The surface of the target that the binder covered was largely helical, with aliphatic and aromatic side chains bordered by charged residues and loops. The target was the nucleoid-associated protein YbaB from Mycobacteriaceae, and its partner was an 86-residue minibinder. All structures and binding effects were computed rather than measured.

Target sequence: MSECRGDPRQWIREYQDRLEVLGQRAQYVQQTVGLVRGHAKDDVGVAVTVGSGGRIEALDLDESTLSMDARDLSAIITRTIAAAQVNAASQIHSTLHDLTGDGPAMDYVKGYLDGGHLGEGDHLGPDS

Starting binder: SKEAERVLAEGIEYVLQVFRSKDVEKALDKLVKAVKLISDNSGELNDEQFEIMKEFVLESIAFYAPKSGMSAKEVIEEVIKEFDAN

Predicted starting complex, target first:
Amino acid sequence: MSECRGDPRQWIREYQDRLEVLGQRAQYVQQTVGLVRGHAKDDVGVAVTVGSGGRIEALDLDESTLSMDARDLSAIITRTIAAAQVNAASQIHSTLHDLTGDGPAMDYVKGYLDGGHLGEGDHLGPDS
Amino acid sequence: SKEAERVLAEGIEYVLQVFRSKDVEKALDKLVKAVKLISDNSGELNDEQFEIMKEFVLESIAFYAPKSGMSAKEVIEEVIKEFDAN
């Protein structure tokens, strides 16, 4: 039965029922998301690891990077962080697949992330 | 339509911002904005796109709940409260 699409109250509460029916699966997914780590590397010698919340947990620099222009190195570090966050988000979406199953949403997210669009919406919220 | 594709892209960016946000209050703001995006643009979405947007909200709840220490039920009620307040 079609729901009022402009009013989220009913359809958002339907997700509560789905999560309750999924039971241990939902709990398992929430725990597994907490263990996800994103990784990215740049060939100049920058490696970044982020946690599941996107927090930077490691920044590793090869000694060769220490002779680079500071602004060039900063730009590379910044984009390597973003890439690590995309990697983590991609893994979390794969993990969340167990809650929602196969479907167009999972396909759309994968296509979007594969297209390198992360960060194009920074005007929506600079405080990521 | 191009409007619908823009809405979907915006929705996914809100999901990712909920994931990335270090501030629980700002993460809630992005989650509420994802819900408002659906409400404000539902006429632009076909059935499949509407289902996709709803799944983005589910994913945002999954990202938000661990940050806040709330259950999925508590998150849903908080989102509805914030949606009604705005």

## K26G

Lys26, in the binder's second helix, formed a salt bridge with target Asp127. With K26G, the binder was predicted to hold the target more loosely than the starting design did. The variant could not be placed reliably. Losing the charge pair may have mattered, as may glycine's tendency to destabilize helices.

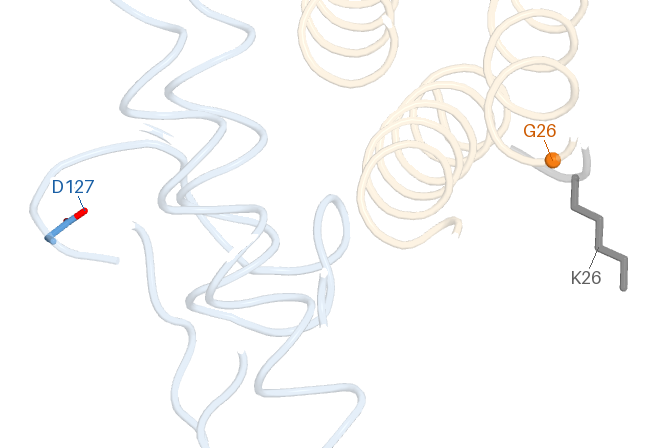
K26G beside target Asp127, with the old side chain in gray, the new residue in orange and the target in blue. Here and below, any dashes link polar atoms that lie close in one sampled model; the description keeps to bonds found in a majority of the models.

## I61M

Ile61, in the binder's third helix, only grazed target Ile12. In silico, the I61M variant's affinity improved greatly over that of the starting design, and the substitution was kept. Met61 lay against target Ile12, Tyr15 and Leu19, suggesting that its longer, unbranched chain filled a hydrophobic space that isoleucine could not reach.

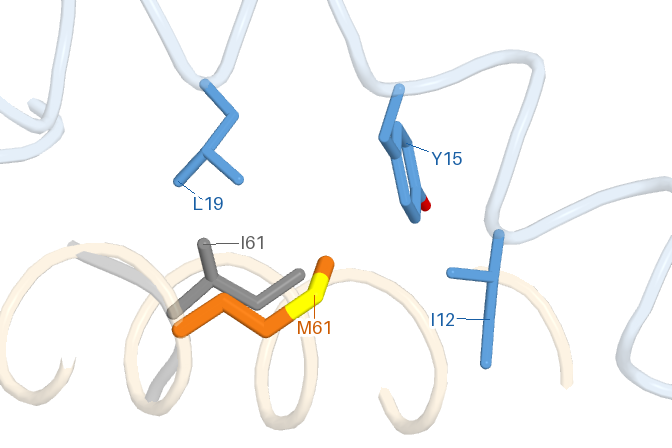
I61M with target Ile12, Tyr15 and Leu19, the old binder superimposed on the new pose.

## F19L

Phe19, in the binder's first helix, rested on target Val33, Ile92, Thr95 and Leu96. Predicted binding improved after F19L, which joined I61M in the best design so far. The leucine touched target Gln30 and Val33, and binder Glu5 gained a hydrogen bond to target Tyr108. The smaller side chain may have let the helix settle better, although its reduced contacts did not themselves explain the gain.

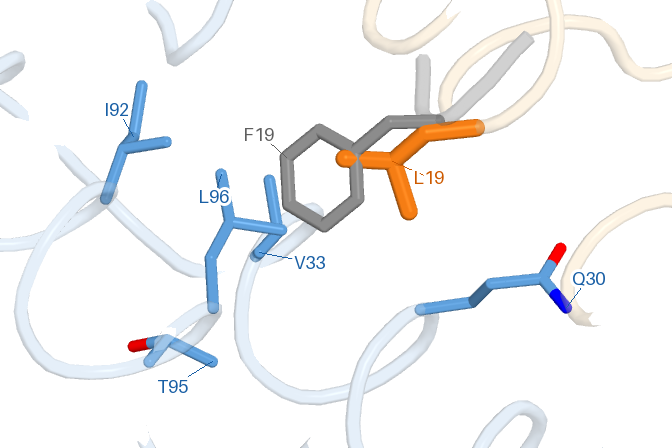
F19L among target Gln30, Val33, Ile92, Thr95 and Leu96.

## P66A

Pro66, in the binder's third helix, brushed target Ala26, Gln27 and Gln30. The P66A substitution left computed affinity essentially unaltered and was not kept. Alanine sat against target Ala26 and Gln27, so either compact residue appeared adequate.

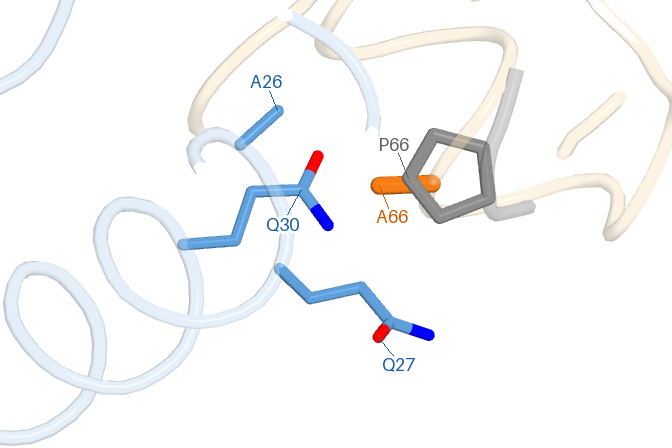
P66A near target Ala26, Gln27 and Gln30.

## Y14V

Tyr14, in the binder's first helix, had no persistent contact with the target. The Y14V variant's modelled binding was on par with that of the best design so far, and tyrosine stayed. Valine found no lasting partner either, which probably accounted for the indifference.

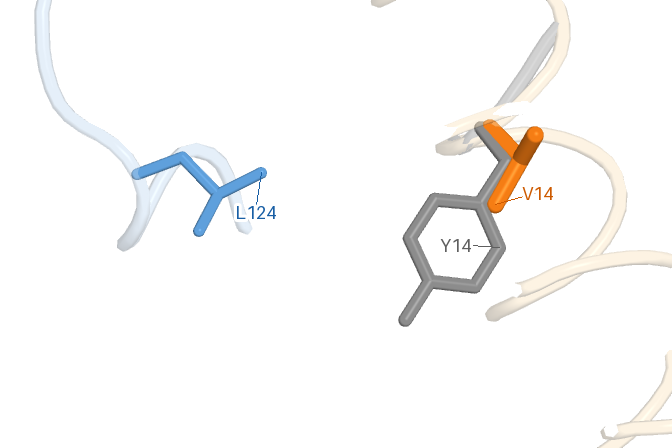
Y14V shown with target Leu124.

## A72V

Ala72, in the binder's fourth helix, lay against target Leu19 and Glu20. With A72V, the binder was expected to bind more loosely, so alanine was retained. Valine additionally reached target Gln16, but binder Ala62, Lys73 and Val75 lost contacts along the same target helix. The added bulk may have held the helices apart.

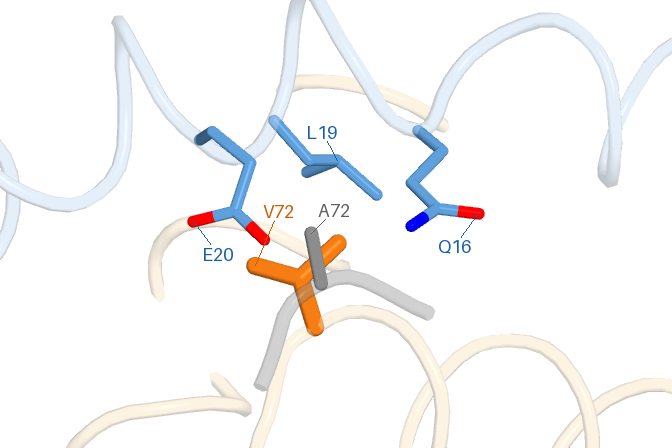
A72V facing target Gln16, Leu19 and Glu20.

## K54A

Lys54, in the binder's third helix, leaned on target Trp11 and Tyr15. In silico, the K54A variant's affinity declined relative to the best design so far, and it was set aside. Alanine still touched both aromatic residues, but its methyl group presumably covered them less fully than lysine's long aliphatic stem.

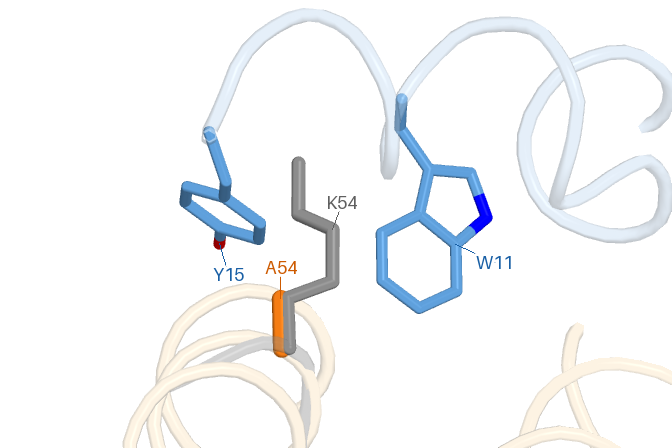
K54A against target Trp11 and Tyr15.

## F50E

Phe50, early in the binder's third helix, contacted target Arg5. Predicted binding after F50E remained comparable, and phenylalanine stayed. Glutamate added a salt bridge to that arginine, while hydrogen bonds elsewhere were both gained and lost. The charge pair may only have repaid the cost of shedding water.

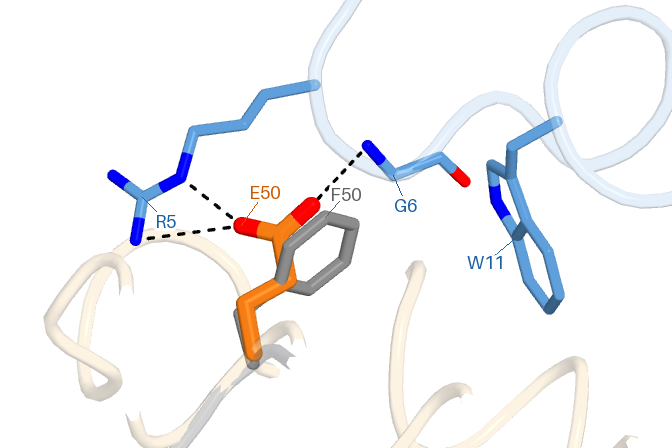
F50E with target Arg5, Gly6 and Trp11.

## A72K

A72K put a long, positively charged side chain where binder Ala72 met target Leu19 and Glu20. The substitution decreased predicted affinity and was dropped. Lysine kept both contacts but formed no salt bridge with the glutamate. Together with the valine result, this suggested a closely fitted site that preferred a small residue.

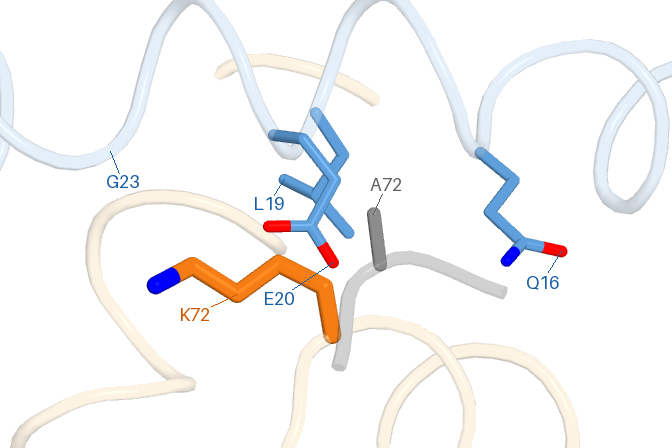
A72K beside target Gln16, Leu19, Glu20 and Gly23.

## I76F

Ile76, in the binder's fourth helix, nestled among target Ile12, Arg13, Gln16 and Leu19. The I76F variant's computed binding was far weaker than that of the best design so far, so isoleucine remained. No dependable arrangement of the complex emerged. A rigid ring was plausibly too large for the site, but there were no contacts to confirm this.

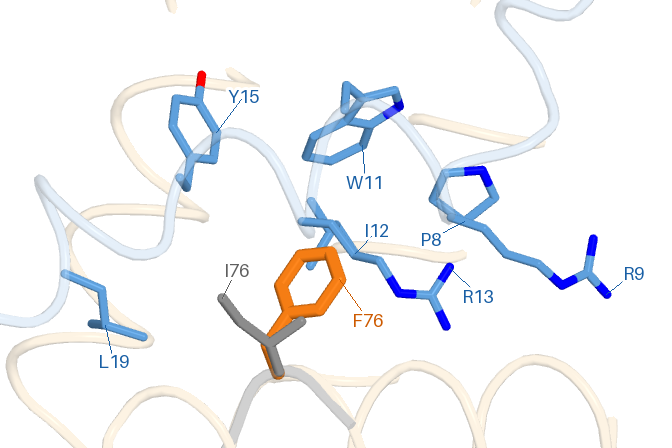
The I76F variant superimposed on the earlier design's pose, with target residues including Ile12, Arg13, Tyr15 and Leu19.

## A62E

Ala62, in the binder's third helix, touched target Leu22. With A62E, the binder was predicted to bind far more loosely, and the substitution was discarded. Glutamate lay against target Leu19 and Leu22, probably burying a charge in hydrophobic surroundings with nothing to compensate for it.

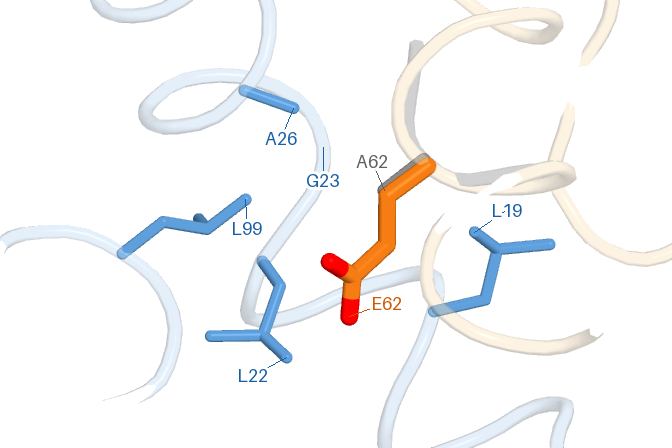
A62E among target Leu19, Leu22, Gly23, Ala26 and Leu99.

## F50S

F50S replaced binder Phe50, which rested on target Arg5, with a small polar residue. In silico, the variant's affinity was on par with the best design so far, and it was not adopted. Serine scarcely reached the arginine, implying that the ring's contact had contributed little.

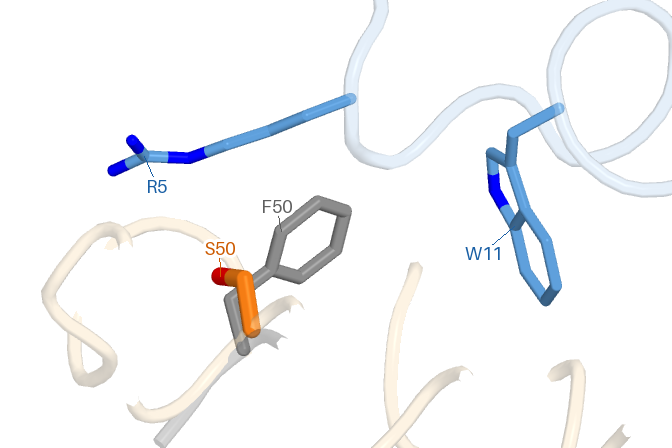
F50S near target Arg5 and Trp11.

## S42T

Ser42, in the binder's second helix, also adjoined target Arg5. Modelled binding after S42T remained comparable, and serine stayed. Threonine preserved the contact, and its extra methyl group apparently brought neither a clash nor useful packing.

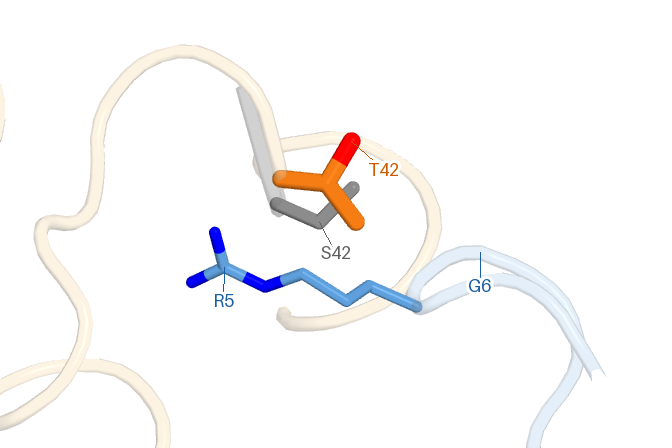
S42T beside target Arg5 and Gly6.

## E59M

Glu59, in the binder's third helix, lay against target Thr100. The E59M substitution increased predicted affinity and was carried forward with I61M and F19L. Methionine contacted target Leu99 as well as Thr100, while binder Phe56 gained a contact with target Tyr108. An uncharged, flexible chain likely suited this largely nonpolar patch better than a carboxylate.

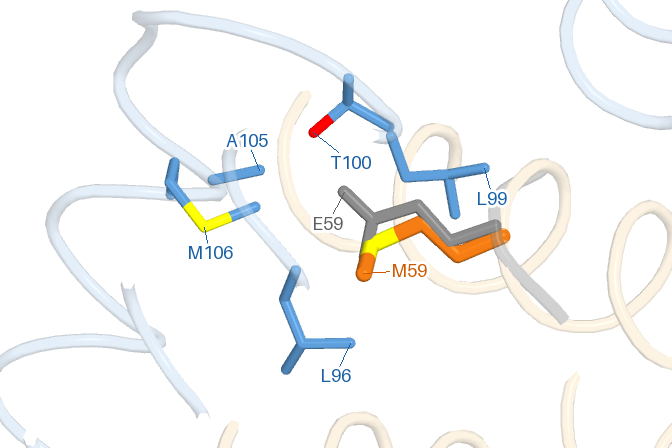
E59M with target Leu96, Leu99, Thr100, Ala105 and Met106.

## I12F

The binder's own Ile12, in its first helix, touched target Tyr108, Val109 and Tyr112. The I12F variant's computed binding roughly matched that of the best design so far, and isoleucine was retained. On the target, the ring gave up Tyr108 but reached Leu96 and Leu113, seemingly an even exchange of hydrophobic surface.

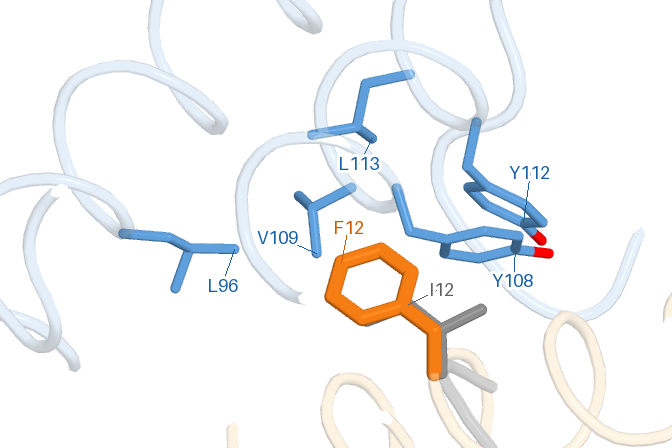
I12F among target Leu96, Tyr108, Val109, Tyr112 and Leu113.

## F50W

F50W enlarged the ring of binder Phe50, next to target Arg5. The variant was expected to bind much like the best design so far and was not kept. Tryptophan touched target Glu3, Arg5 and Trp11 and formed a hydrogen bond with the glutamate. Since acidic, small and aromatic residues all fared alike, this position probably contributed little to affinity.

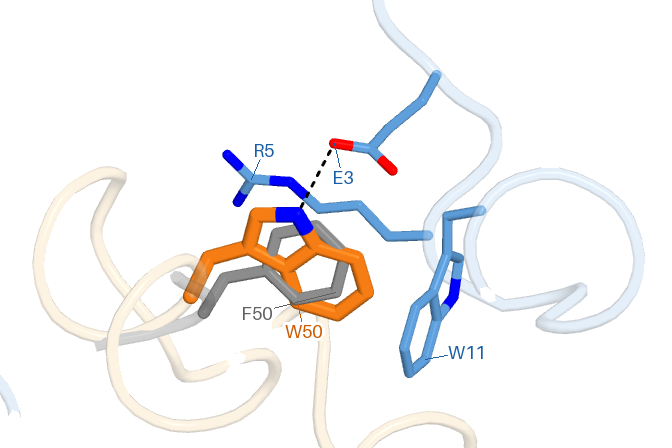
F50W with target Glu3, Arg5 and Trp11.

## L58Y

Leu58, in the binder's third helix, fitted among target Tyr15, Arg18, Leu19 and Leu22. In silico, the L58Y variant's affinity declined, and leucine stayed. Tyrosine gained a hydrogen bond to the backbone of target Leu99 but lost Leu22, while binder Phe56 and Met61 parted from target Val109 and Tyr15, respectively. The disturbed packing apparently outweighed the new bond.

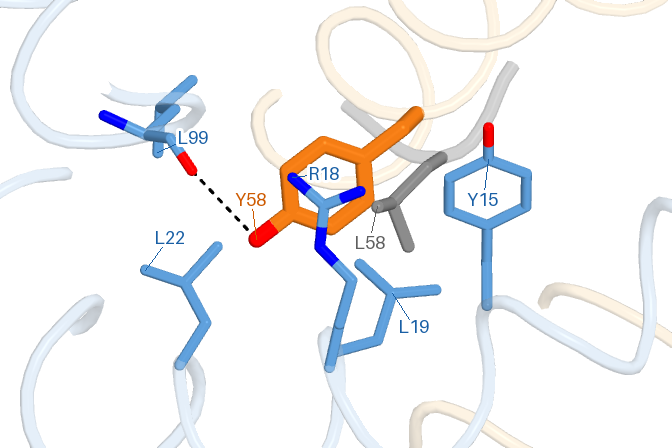
L58Y among target Tyr15, Arg18, Leu19, Leu22 and Leu99.

## The best design and its interface

The best design overall combined F19L, E59M and I61M. It was predicted to bind far more strongly than the starting design, and its interface was modelled with confidence.

Final binder: SKEAERVLAEGIEYVLQVLRSKDVEKALDKLVKAVKLISDNSGELNDEQFEIMKEFVLMSMAFYAPKSGMSAKEVIEEVIKEFDAN

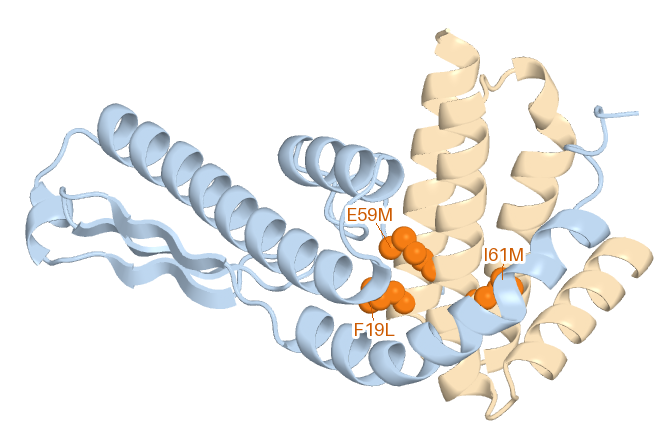
The final complex, with the target in pale blue, the binder in pale orange and the side chains that differed from the start as orange spheres.

The predictions favored a binder that covered the target helix from Trp11 to Leu22 with closely fitted nonpolar groups. In the binder, this meant methionine at 61, leucine at 58, isoleucine at 76 and the long stem of lysine at 54, with alanine at 62 and 72. Methionine was preferred to glutamate at 59, facing target Leu99 and Thr100, and leucine to phenylalanine at 19, beside target Val33. Salt bridges to target Arg5, Arg9, Arg13 and Arg18 bordered this packing, although the binder residues forming them were never varied.

Binder positions 12, 14, 42, 50 and 66 tolerated the substitutions tried, with no clear predicted gain even where contacts were added. The predictions weighed most heavily against glutamate at 62 and an aromatic ring at 76. They also disfavored tyrosine at 58, larger residues at 72, alanine at 54 and glycine at 26.